Antibody variants against a Pseudomonas DUF1652 protein

A helix-borne glutamate, held by one arginine from each antibody chain in the starting model, marked the binding site on the DUF1652 domain-containing protein from Pseudomonas. No binding experiments were performed, and all structures and outcomes were computed predictions.

Target sequence: MIAQAQLRRLIEQGFAPLACAFSTGADSTLTLRVYEPQSGRVDLVVTGINLRRLETEADVQAMIEELRYELQSNSINQLYLS

Starting antibody Fv: VH: QVQLVQSGAEVKKPGSSVKVSCKASGYTFSDGSISWVRQAPGQGLEYLGYIRISIDATNYNDKFKGRVTITADKSTSTAYMELSSLRSEDTAVYYCARSDVEYGPVALDVWGQGTMVTVSS VL: DVVMTQSPLSLPVTLGQPASISCRSSQSIDPSNGGSSLYWFQQRPGQSPRRLIYKVSNRDSGVPDRFSGSGSGTDFTLKISRVEAEDVGVYYCMQRYLDTLTFGQGTKLEIK

A model of the two together, with the target as the first chain:
């Protein structure tokens, strides 16, 4: 597994200018909330992320790319993802 | 082309478990999601959970938390749903459905044929 | 928990006449980024469900233009401008907002 501090940093950078909140479960799972920091509007929630699958920086970047695509597909206004 | 083919009908006793398979073809399995939905006889559709295959992330309906396990095998392009501690109320047709990456993770654009699971003494 | 309530639950319609199905959510499902994650499905007798409409108003490929979806916030509608015999079946709305997913109870459309 990648170090928690590095994981947090990569995810935060990957979703800027949106903000991220994290929680971990006892079973090596992660819940990610992606939100607009000014309003607190939550734009994405992903539960059950398997931390054991996140072994390298490349693994984390691949996840970020997929979730950014999901953010784009959920929005009529996609300016912040272009 | 895009096709989801499910395993055959099952007859189970109360207290046992069932594992239904869903084999995908005609698209890149690892890029999408598979959801599981059931329908009791004469009833509506009920969501069980889904898996985001590329990141191995699962979400479950709280009603079934602790009894449902959803997994995927990328090498065989097959998703699985296992329901444990079966009761007569679990008698239903179980469907898998996929989501195209274009439409997001739970869009259910292609459905399997359904698997009848009968739970009786 | 978001509850989806459909109305009516039974919809007898004369062939060639319009039909309208309402779907209401217990809380707003309009994401603050401007889109609702509201879907419509058709289940013909003895078949698997088929998606008709995605993201409130977008018809899937092969879905006739007599089907249309509309709505926002908590209130959504599926309309069929002229009902045909092949439209018999049960129609379900589904919400997917953030990481939750719920179906409505279904509306059974019949030709009277």
């Amino acid at each position: 597994m990648i170090a928690q501090a590095q994981l947090r940093r990569l995810i935060e950078q990957g979703f800027a200018p949106l903000a991220c909140a994290f929680s971990t479960g006892a079973d090596s799972t992660l819940t990610l909330r992606v939100y607009e920091p000014q309003s607190g509007r939550v734009d994405l929630v992903v539960t059950g992320i398997n931390l054991r699958r996140l072994e390298t920086e490349a693994d984390v970047q691949a996840m970020i790319e997929e979730l950014r695509y999901e953010l784009q597909s959920n929005s009529i206004n996609q300016l912040y993802l272009s | 082309q895009v096709q989801l083919v499910q395993s055959g009908a099952e007859v189970k006793k109360p207290g046992s478990s069932v594992k239904v398979s869903c084999k995908a073809s005609g698209y890149t399995f690892s890029d999408g999601s598979i959801s599981w939905v059931r329908q009791a006889p004469g009833q509506g559709l009920e969501y069980l959970g889904y898996i985001r295959i590329s990141i191995d992330a699962t979400n479950y309906n709280d009603k079934f938390k602790g009894r449902v396990t959803i997994t995927a095998d990328k090498s065989t392009s097959t998703a699985y749903m296992e329901l444990s501690s079966l009761r007569s109320e679990d008698t239903a047709v179980y469907y898998c459905a996929r989501s195209d990456v274009e439409y997001g993770p739970v869009a259910l654009d292609v459905w399997g044929q359904g698997t009848m699971v009968t739970v009786s003494s | 928990d978001v509850v989806m309530t459909q109305s009516p639950l039974s919809l007898p319609v004369t062939l060639g006449q319009p039909a309208s199905i309402s779907c209401r959510s217990s809380q707003s499902i309009d994401p603050s980024n401007g889109g609702s994650s509201l879907y419509w499905f058709q289940q013909r007798p003895g078949q698997s469900p088929r998606r008709l409409i995605y993201k409130v108003s977008n018809r899937d490929s092969g879905v006739p233009d007599r089907f249309s979806g509309s709505g926002s916030g908590t209130d959504f509608t599926l309309k069929i401008s002229r009902v045909e015999a092949e439209d018999v079946g049960v129609y379900y709305c589904m919400q997917r907002y953030l990481d939750t997913l719920t179906f409505g109870q279904g509306t059974k459309l019949e030709i009277k």

Antibody residues carry HC (heavy chain) or LC (light chain) and are numbered sequentially along each chain; residues without a prefix belong to the target. At the start, the glutamate, E70, formed salt bridges with HC R52 and LC R96. CDR-H2 touched V46, I49, R53, M63 and E66, CDR-H3 rested on Y69 and E70, and CDR-L3 lay along V42, D43 and V45. Each design was made from, and compared with, the best so far, called the reference.

The first design changed S to R at HC position 54, in CDR-H2, and was expected to bind more strongly than the start. The serine had hydrogen-bonded to E66, whereas the arginine lay against that glutamate and formed a salt bridge. A long, positive side chain probably complemented the acid better. This design became the reference.

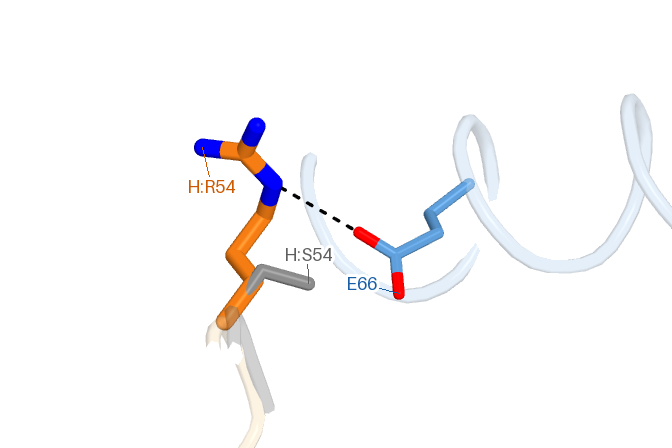
S to R at HC position 54, with the old side chain in gray, the new one in orange and target E66 in blue. These views use one predicted model apiece and draw its polar contacts as dashes; the discussion ignores those that don't recur across predictions.

With E to Y at HC position 102, in CDR-H3, predicted binding strength seemed level with the reference. Both side chains rested on Y69, and the aromatic ring found no additional partner. The glutamate was retained.

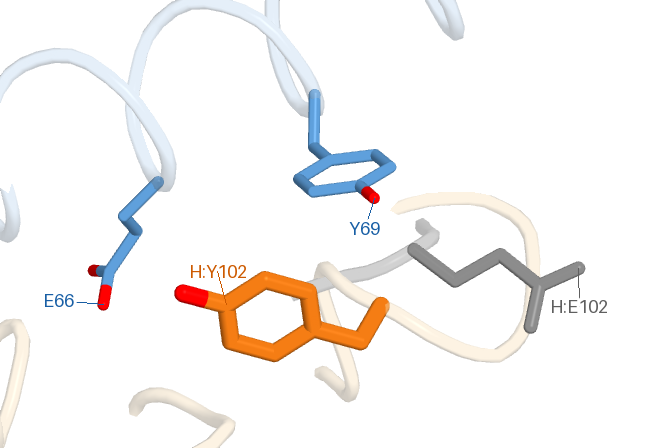
E to Y at HC position 102, with target E66 and Y69.

Mutating I to F at HC position 55, in CDR-H2, was predicted to stabilize the complex. Isoleucine had contacted only M63, while phenylalanine also reached V46, E66 and L67. HC R54 gained contact with A62, although HC E102 lost Y69. The larger ring probably filled this mostly hydrophobic patch between strand and helix more completely, and it was carried forward.

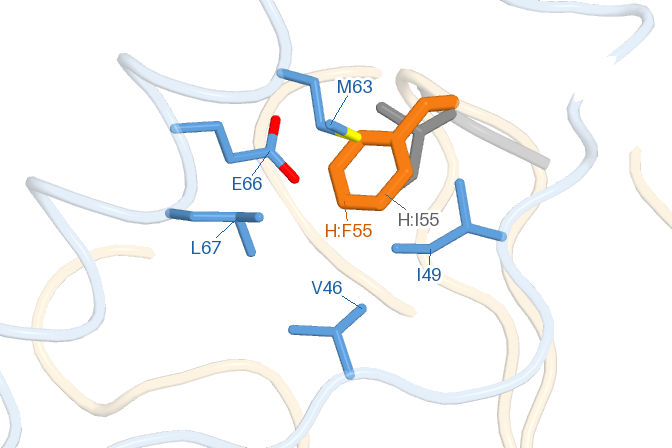
I to F at HC position 55, with target V46, I49, M63, E66 and L67.

For the design pairing T to L at HC position 58 with S to D at LC position 32, binding was expected to be on par with the reference. In CDR-H2, the leucine kept a backbone hydrogen bond to T47 and added a main-chain bond with G48, neither involving its side chain. In CDR-L1, the aspartate gave up the serine's contact with R41 and only grazed I76. Neither mutation was kept.

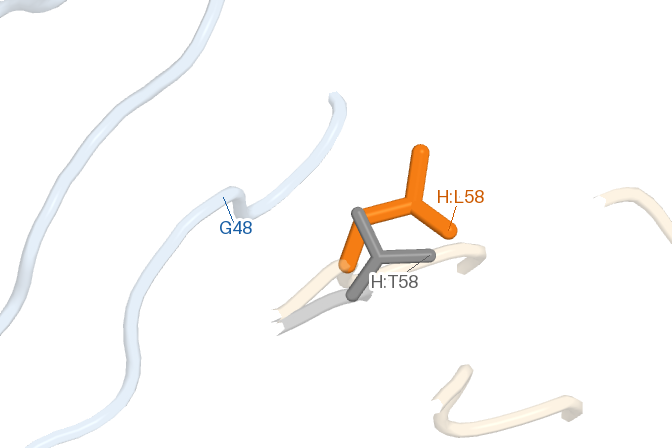
T to L at HC position 58, with target G48.

Modelled binding strength after P to V at HC position 105, in CDR-H3, appeared similar to that of the reference. Valine lay against E70 as proline had, and its backbone added a hydrogen bond to S73. That bond brought no evident benefit, so proline stayed.

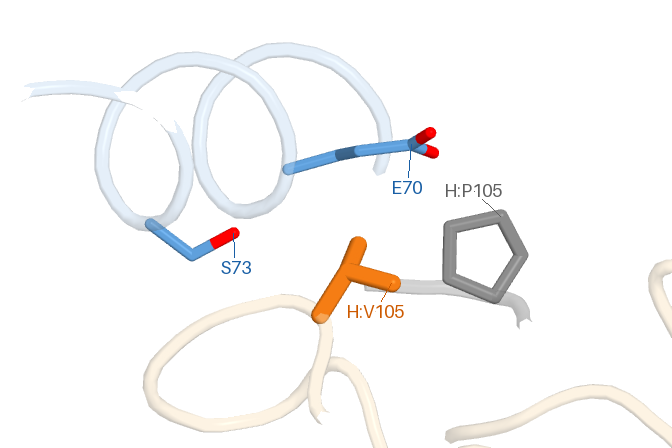
P to V at HC position 105, with target E70 and S73 and the old binder overlaid on the new pose.

P to T at the same position left the predicted stability of the complex essentially unchanged. Threonine also preserved the contact with E70, suggesting that several compact side chains could serve here. Proline was again retained.

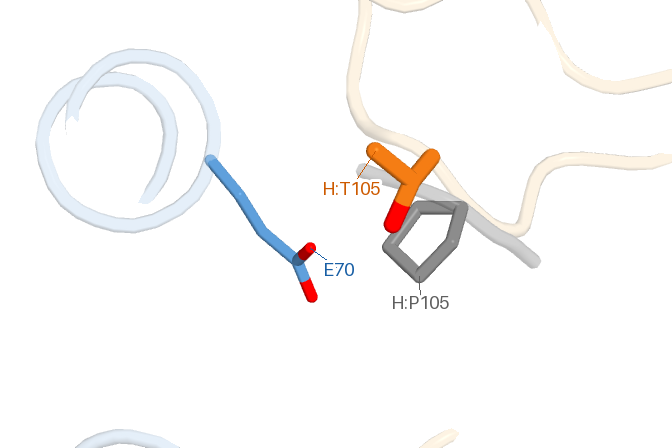
P to T at HC position 105, with target E70.

For the design combining D to E at HC position 56 with V to Y at HC position 106, expected binding was stronger than the reference's. In CDR-H2, the glutamate kept the packing and salt bridge with R53 but lost the aspartate's hydrogen bond to N50. In CDR-H3, where valine had made no lasting contact, tyrosine hydrogen-bonded to E70. HC E102 regained Y69 and HC Y103 settled against S73, while the salt bridge between LC R96 and E70 disappeared. Both mutations were carried forward, though this comparison alone could not separate their effects.

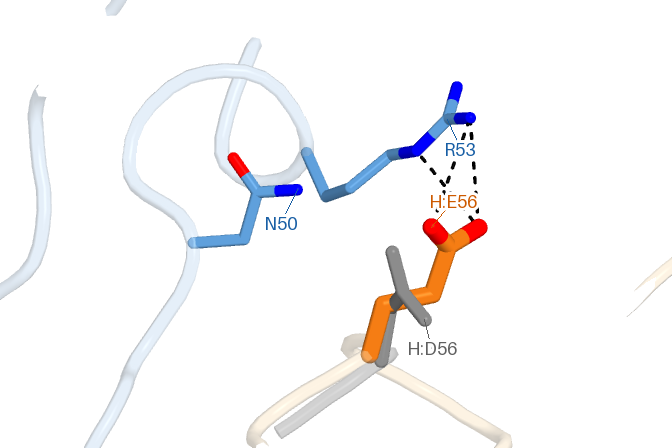
D to E at HC position 56, with target N50 and R53.

After the reversal, E to D at HC position 56, computed binding strength seemed level with the new reference. Aspartate recovered the hydrogen bond to N50 and still paired with R53. Since either acid served, the preceding gain most likely came from HC Y106, whose hydroxyl could reach a carboxylate that valine could not engage. The reference kept HC E56.

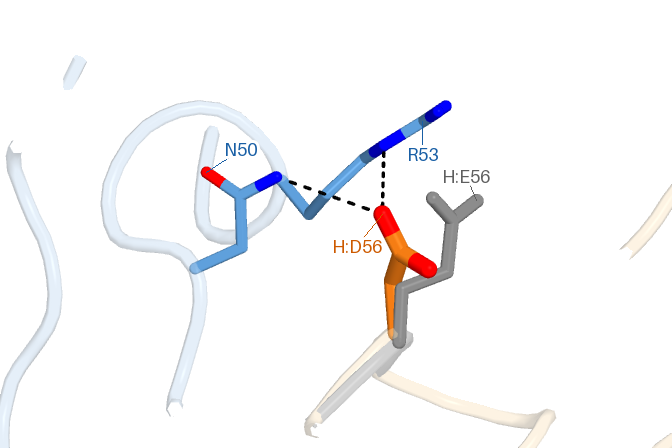
E to D at HC position 56, with target N50 and R53.

G to R at LC position 34, in CDR-L1, was predicted to leave the complex about as stable as before. Glycine had only brushed D43, N74 and S75, whereas arginine pressed against them and hydrogen-bonded to S75. It also brought its positive charge near R41, which may have offset those contacts. The mutation was not adopted.

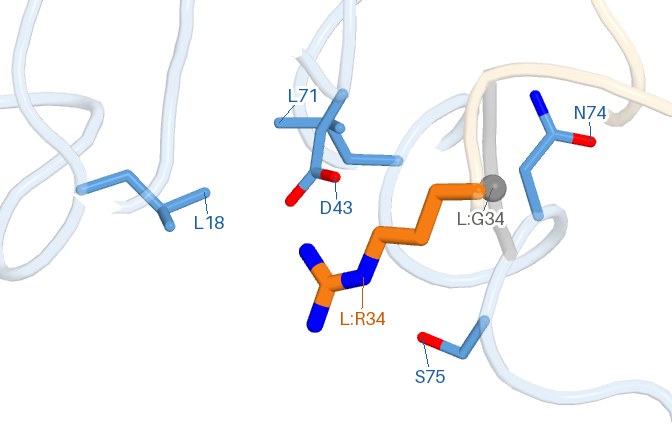
G to R at LC position 34, with target L18, D43, L71, N74 and S75.

With Y to Q at HC position 103 and G to N at LC position 34, binding was expected to roughly match the reference. In CDR-H3, the tyrosine had lain against S73 and made a backbone hydrogen bond to N74, but glutamine scarcely reached either. The asparagine contacted and hydrogen-bonded to D43 and S75, with a further bond to the I76 backbone, and LC K55 gained one to N74. Light-chain gains may have balanced heavy-chain losses. Neither mutation was kept.

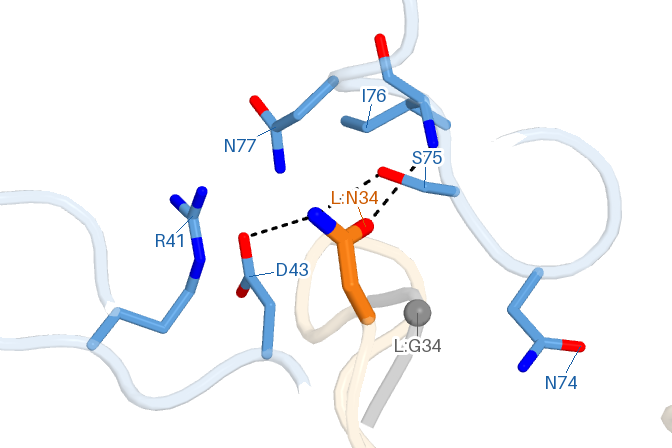
G to N at LC position 34, with target R41, D43, N74, S75, I76 and N77.

Predicted binding strength for V to F at HC position 101 together with G to R at LC position 34 looked comparable to the reference. In CDR-H3, phenylalanine covered E66 and Y69 just as valine had. The arginine, in place of glycine's glancing contacts, formed a salt bridge with D43, hydrogen-bonded to S75 and touched N74 and Q78, but again sat near the like-charged R41. The reference stood.

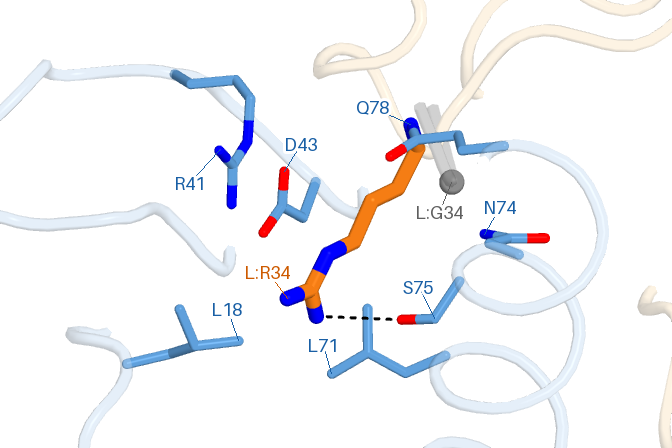
G to R at LC position 34, with target residues including R41, D43, N74, S75 and Q78.

F to L at HC position 55 was predicted to destabilize the complex. Leucine held on to M63 but not L67, and HC R54 no longer lay against A62 and E66. As with the original isoleucine, a smaller aliphatic side chain apparently could not span the patch. Phenylalanine stayed.

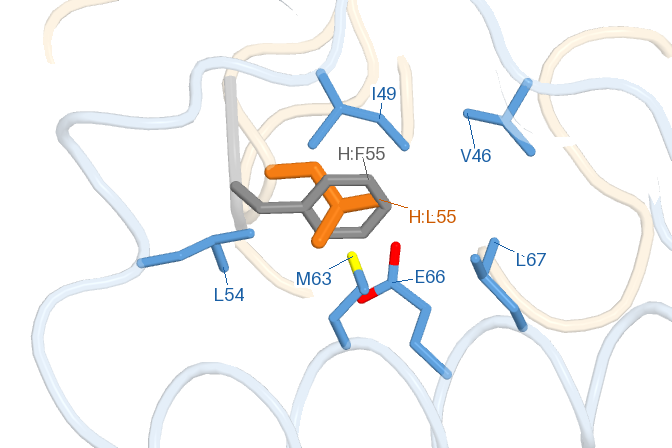
F to L at HC position 55, with target V46, I49, L54, M63, E66 and L67.

For Y to P at HC position 103, binding was expected to be weaker than the reference's. Proline only skimmed S73 and lacked the backbone hydrogen bond to N74, and HC E102 lost its backbone bond to S73. With a constrained ring and no amide hydrogen, proline may have distorted the loop. Added contacts from HC P105 to E70 and LC S32 to R41 did not compensate, nor did a restored salt bridge from LC R96 to E70. Tyrosine was retained.

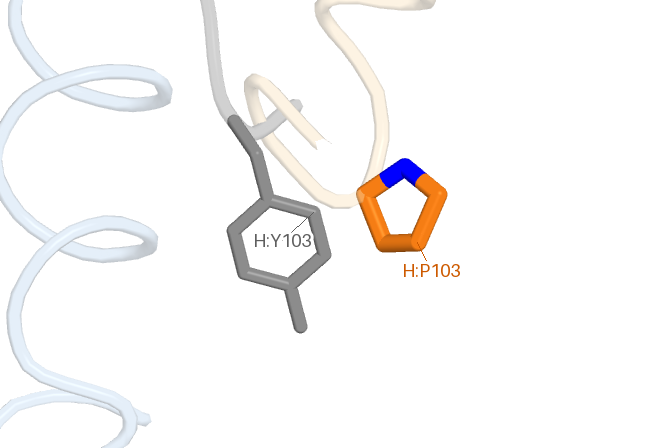
Y to P at HC position 103, with the old binder overlaid on the new pose and no target residue near enough to draw.

With G to K at HC position 104, in CDR-H3, modelled binding strength seemed far lower than for the reference. Glycine had lightly touched E70, and lysine found no stable partner. The backbone bond from HC E102 to S73 and the contact of HC Y103 with S73 both vanished, although LC R96 again paired with E70. The loop's shape probably depended on the small size or flexibility of glycine, which was kept.

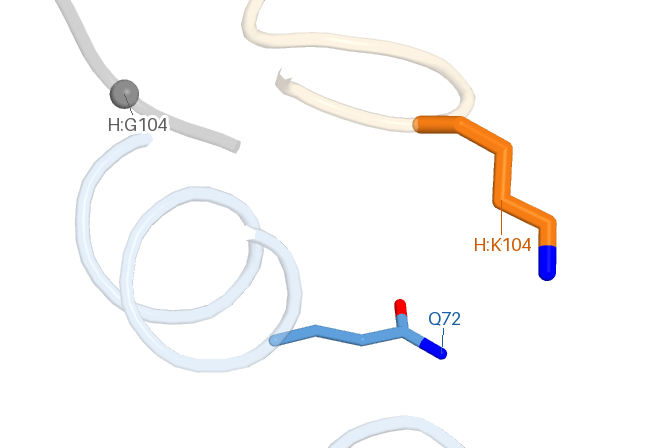
G to K at HC position 104, with target Q72 and the old binder overlaid on the new pose.

V to Y at HC position 101 destabilized the modelled complex. Tyrosine kept valine's contact with Y69 but not E66, and the same interactions of HC E102 and HC Y103 with S73 were lost. HC F55 gained I49, and LC R96 regained its salt bridge with E70. Phenylalanine had been tolerated here, albeit alongside another mutation, so the hydroxyl seemed a likelier cause than bulk alone. Valine stayed.

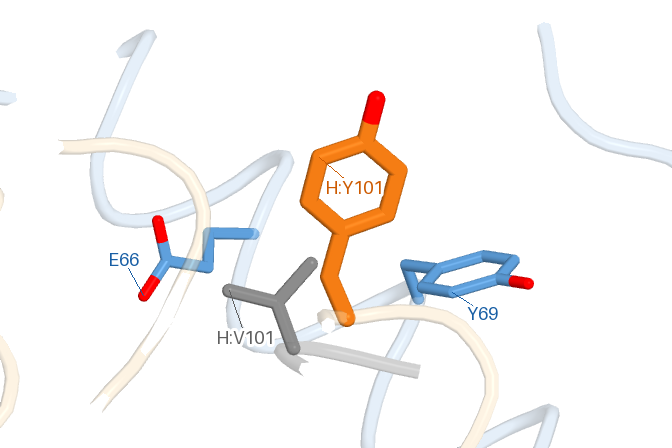
V to Y at HC position 101, with target E66 and Y69.

For A to F at HC position 57 combined with D to N at LC position 99, expected binding was far weaker than the reference's. In CDR-H2, phenylalanine extended alanine's contact with I49 to V46 and L67. In CDR-L3, asparagine hydrogen-bonded to the backbone of V45, against which aspartate had rested. The antibody shifted on the target: HC R52 lost V46 and formed a salt bridge with E66, HC R54 lost A62, and HC F55 exchanged L67 for L54 and A62. The new ring may have displaced its neighbours, but neither mutation was examined alone, and neither was kept.

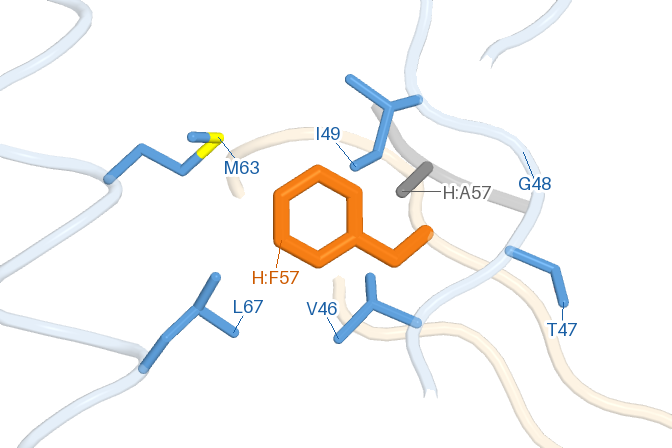
A to F at HC position 57, with target V46, T47, G48, I49, M63 and L67.

The best design overall carried four HC mutations: S to R at position 54, I to F at position 55, D to E at position 56 and V to Y at position 106. It was predicted to bind far more strongly than the start, and its interface was modelled with confidence.

Final sequence: VH: QVQLVQSGAEVKKPGSSVKVSCKASGYTFSDGSISWVRQAPGQGLEYLGYIRIRFEATNYNDKFKGRVTITADKSTSTAYMELSSLRSEDTAVYYCARSDVEYGPYALDVWGQGTMVTVSS VL: DVVMTQSPLSLPVTLGQPASISCRSSQSIDPSNGGSSLYWFQQRPGQSPRRLIYKVSNRDSGVPDRFSGSGSGTDFTLKISRVEAEDVGVYYCMQRYLDTLTFGQGTKLEIK

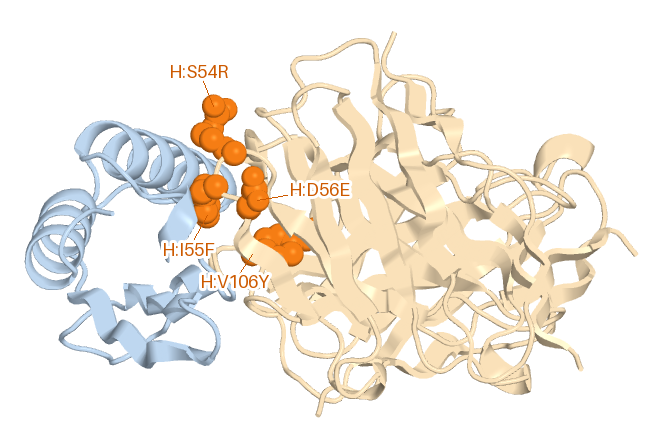
The whole final complex, with the target in pale blue, the antibody in pale orange and side chains differing from the start as orange spheres.

Against this target, the predictions favored an interface carried mainly by two heavy-chain loops. In CDR-H2, that meant arginines at HC positions 52 and 54 facing E70 and E66, an aromatic ring at HC position 55 spanning M63 and L67, and either acid at HC position 56 opposite R53. In CDR-H3, they favored a nonpolar side chain at HC position 101 against E66 and Y69, a loop held close to S73 and N74, and a tyrosine at HC position 106 hydrogen-bonded to E70. LC L98 and LC D99 supplied packing around V45, while extra contacts from LC position 34 offered no net gain. The predictions argued against a smaller aliphatic residue at HC position 55, tyrosine at HC position 101, proline at HC position 103 and, especially, lysine in place of HC G104 or the pairing of HC F57 with LC N99.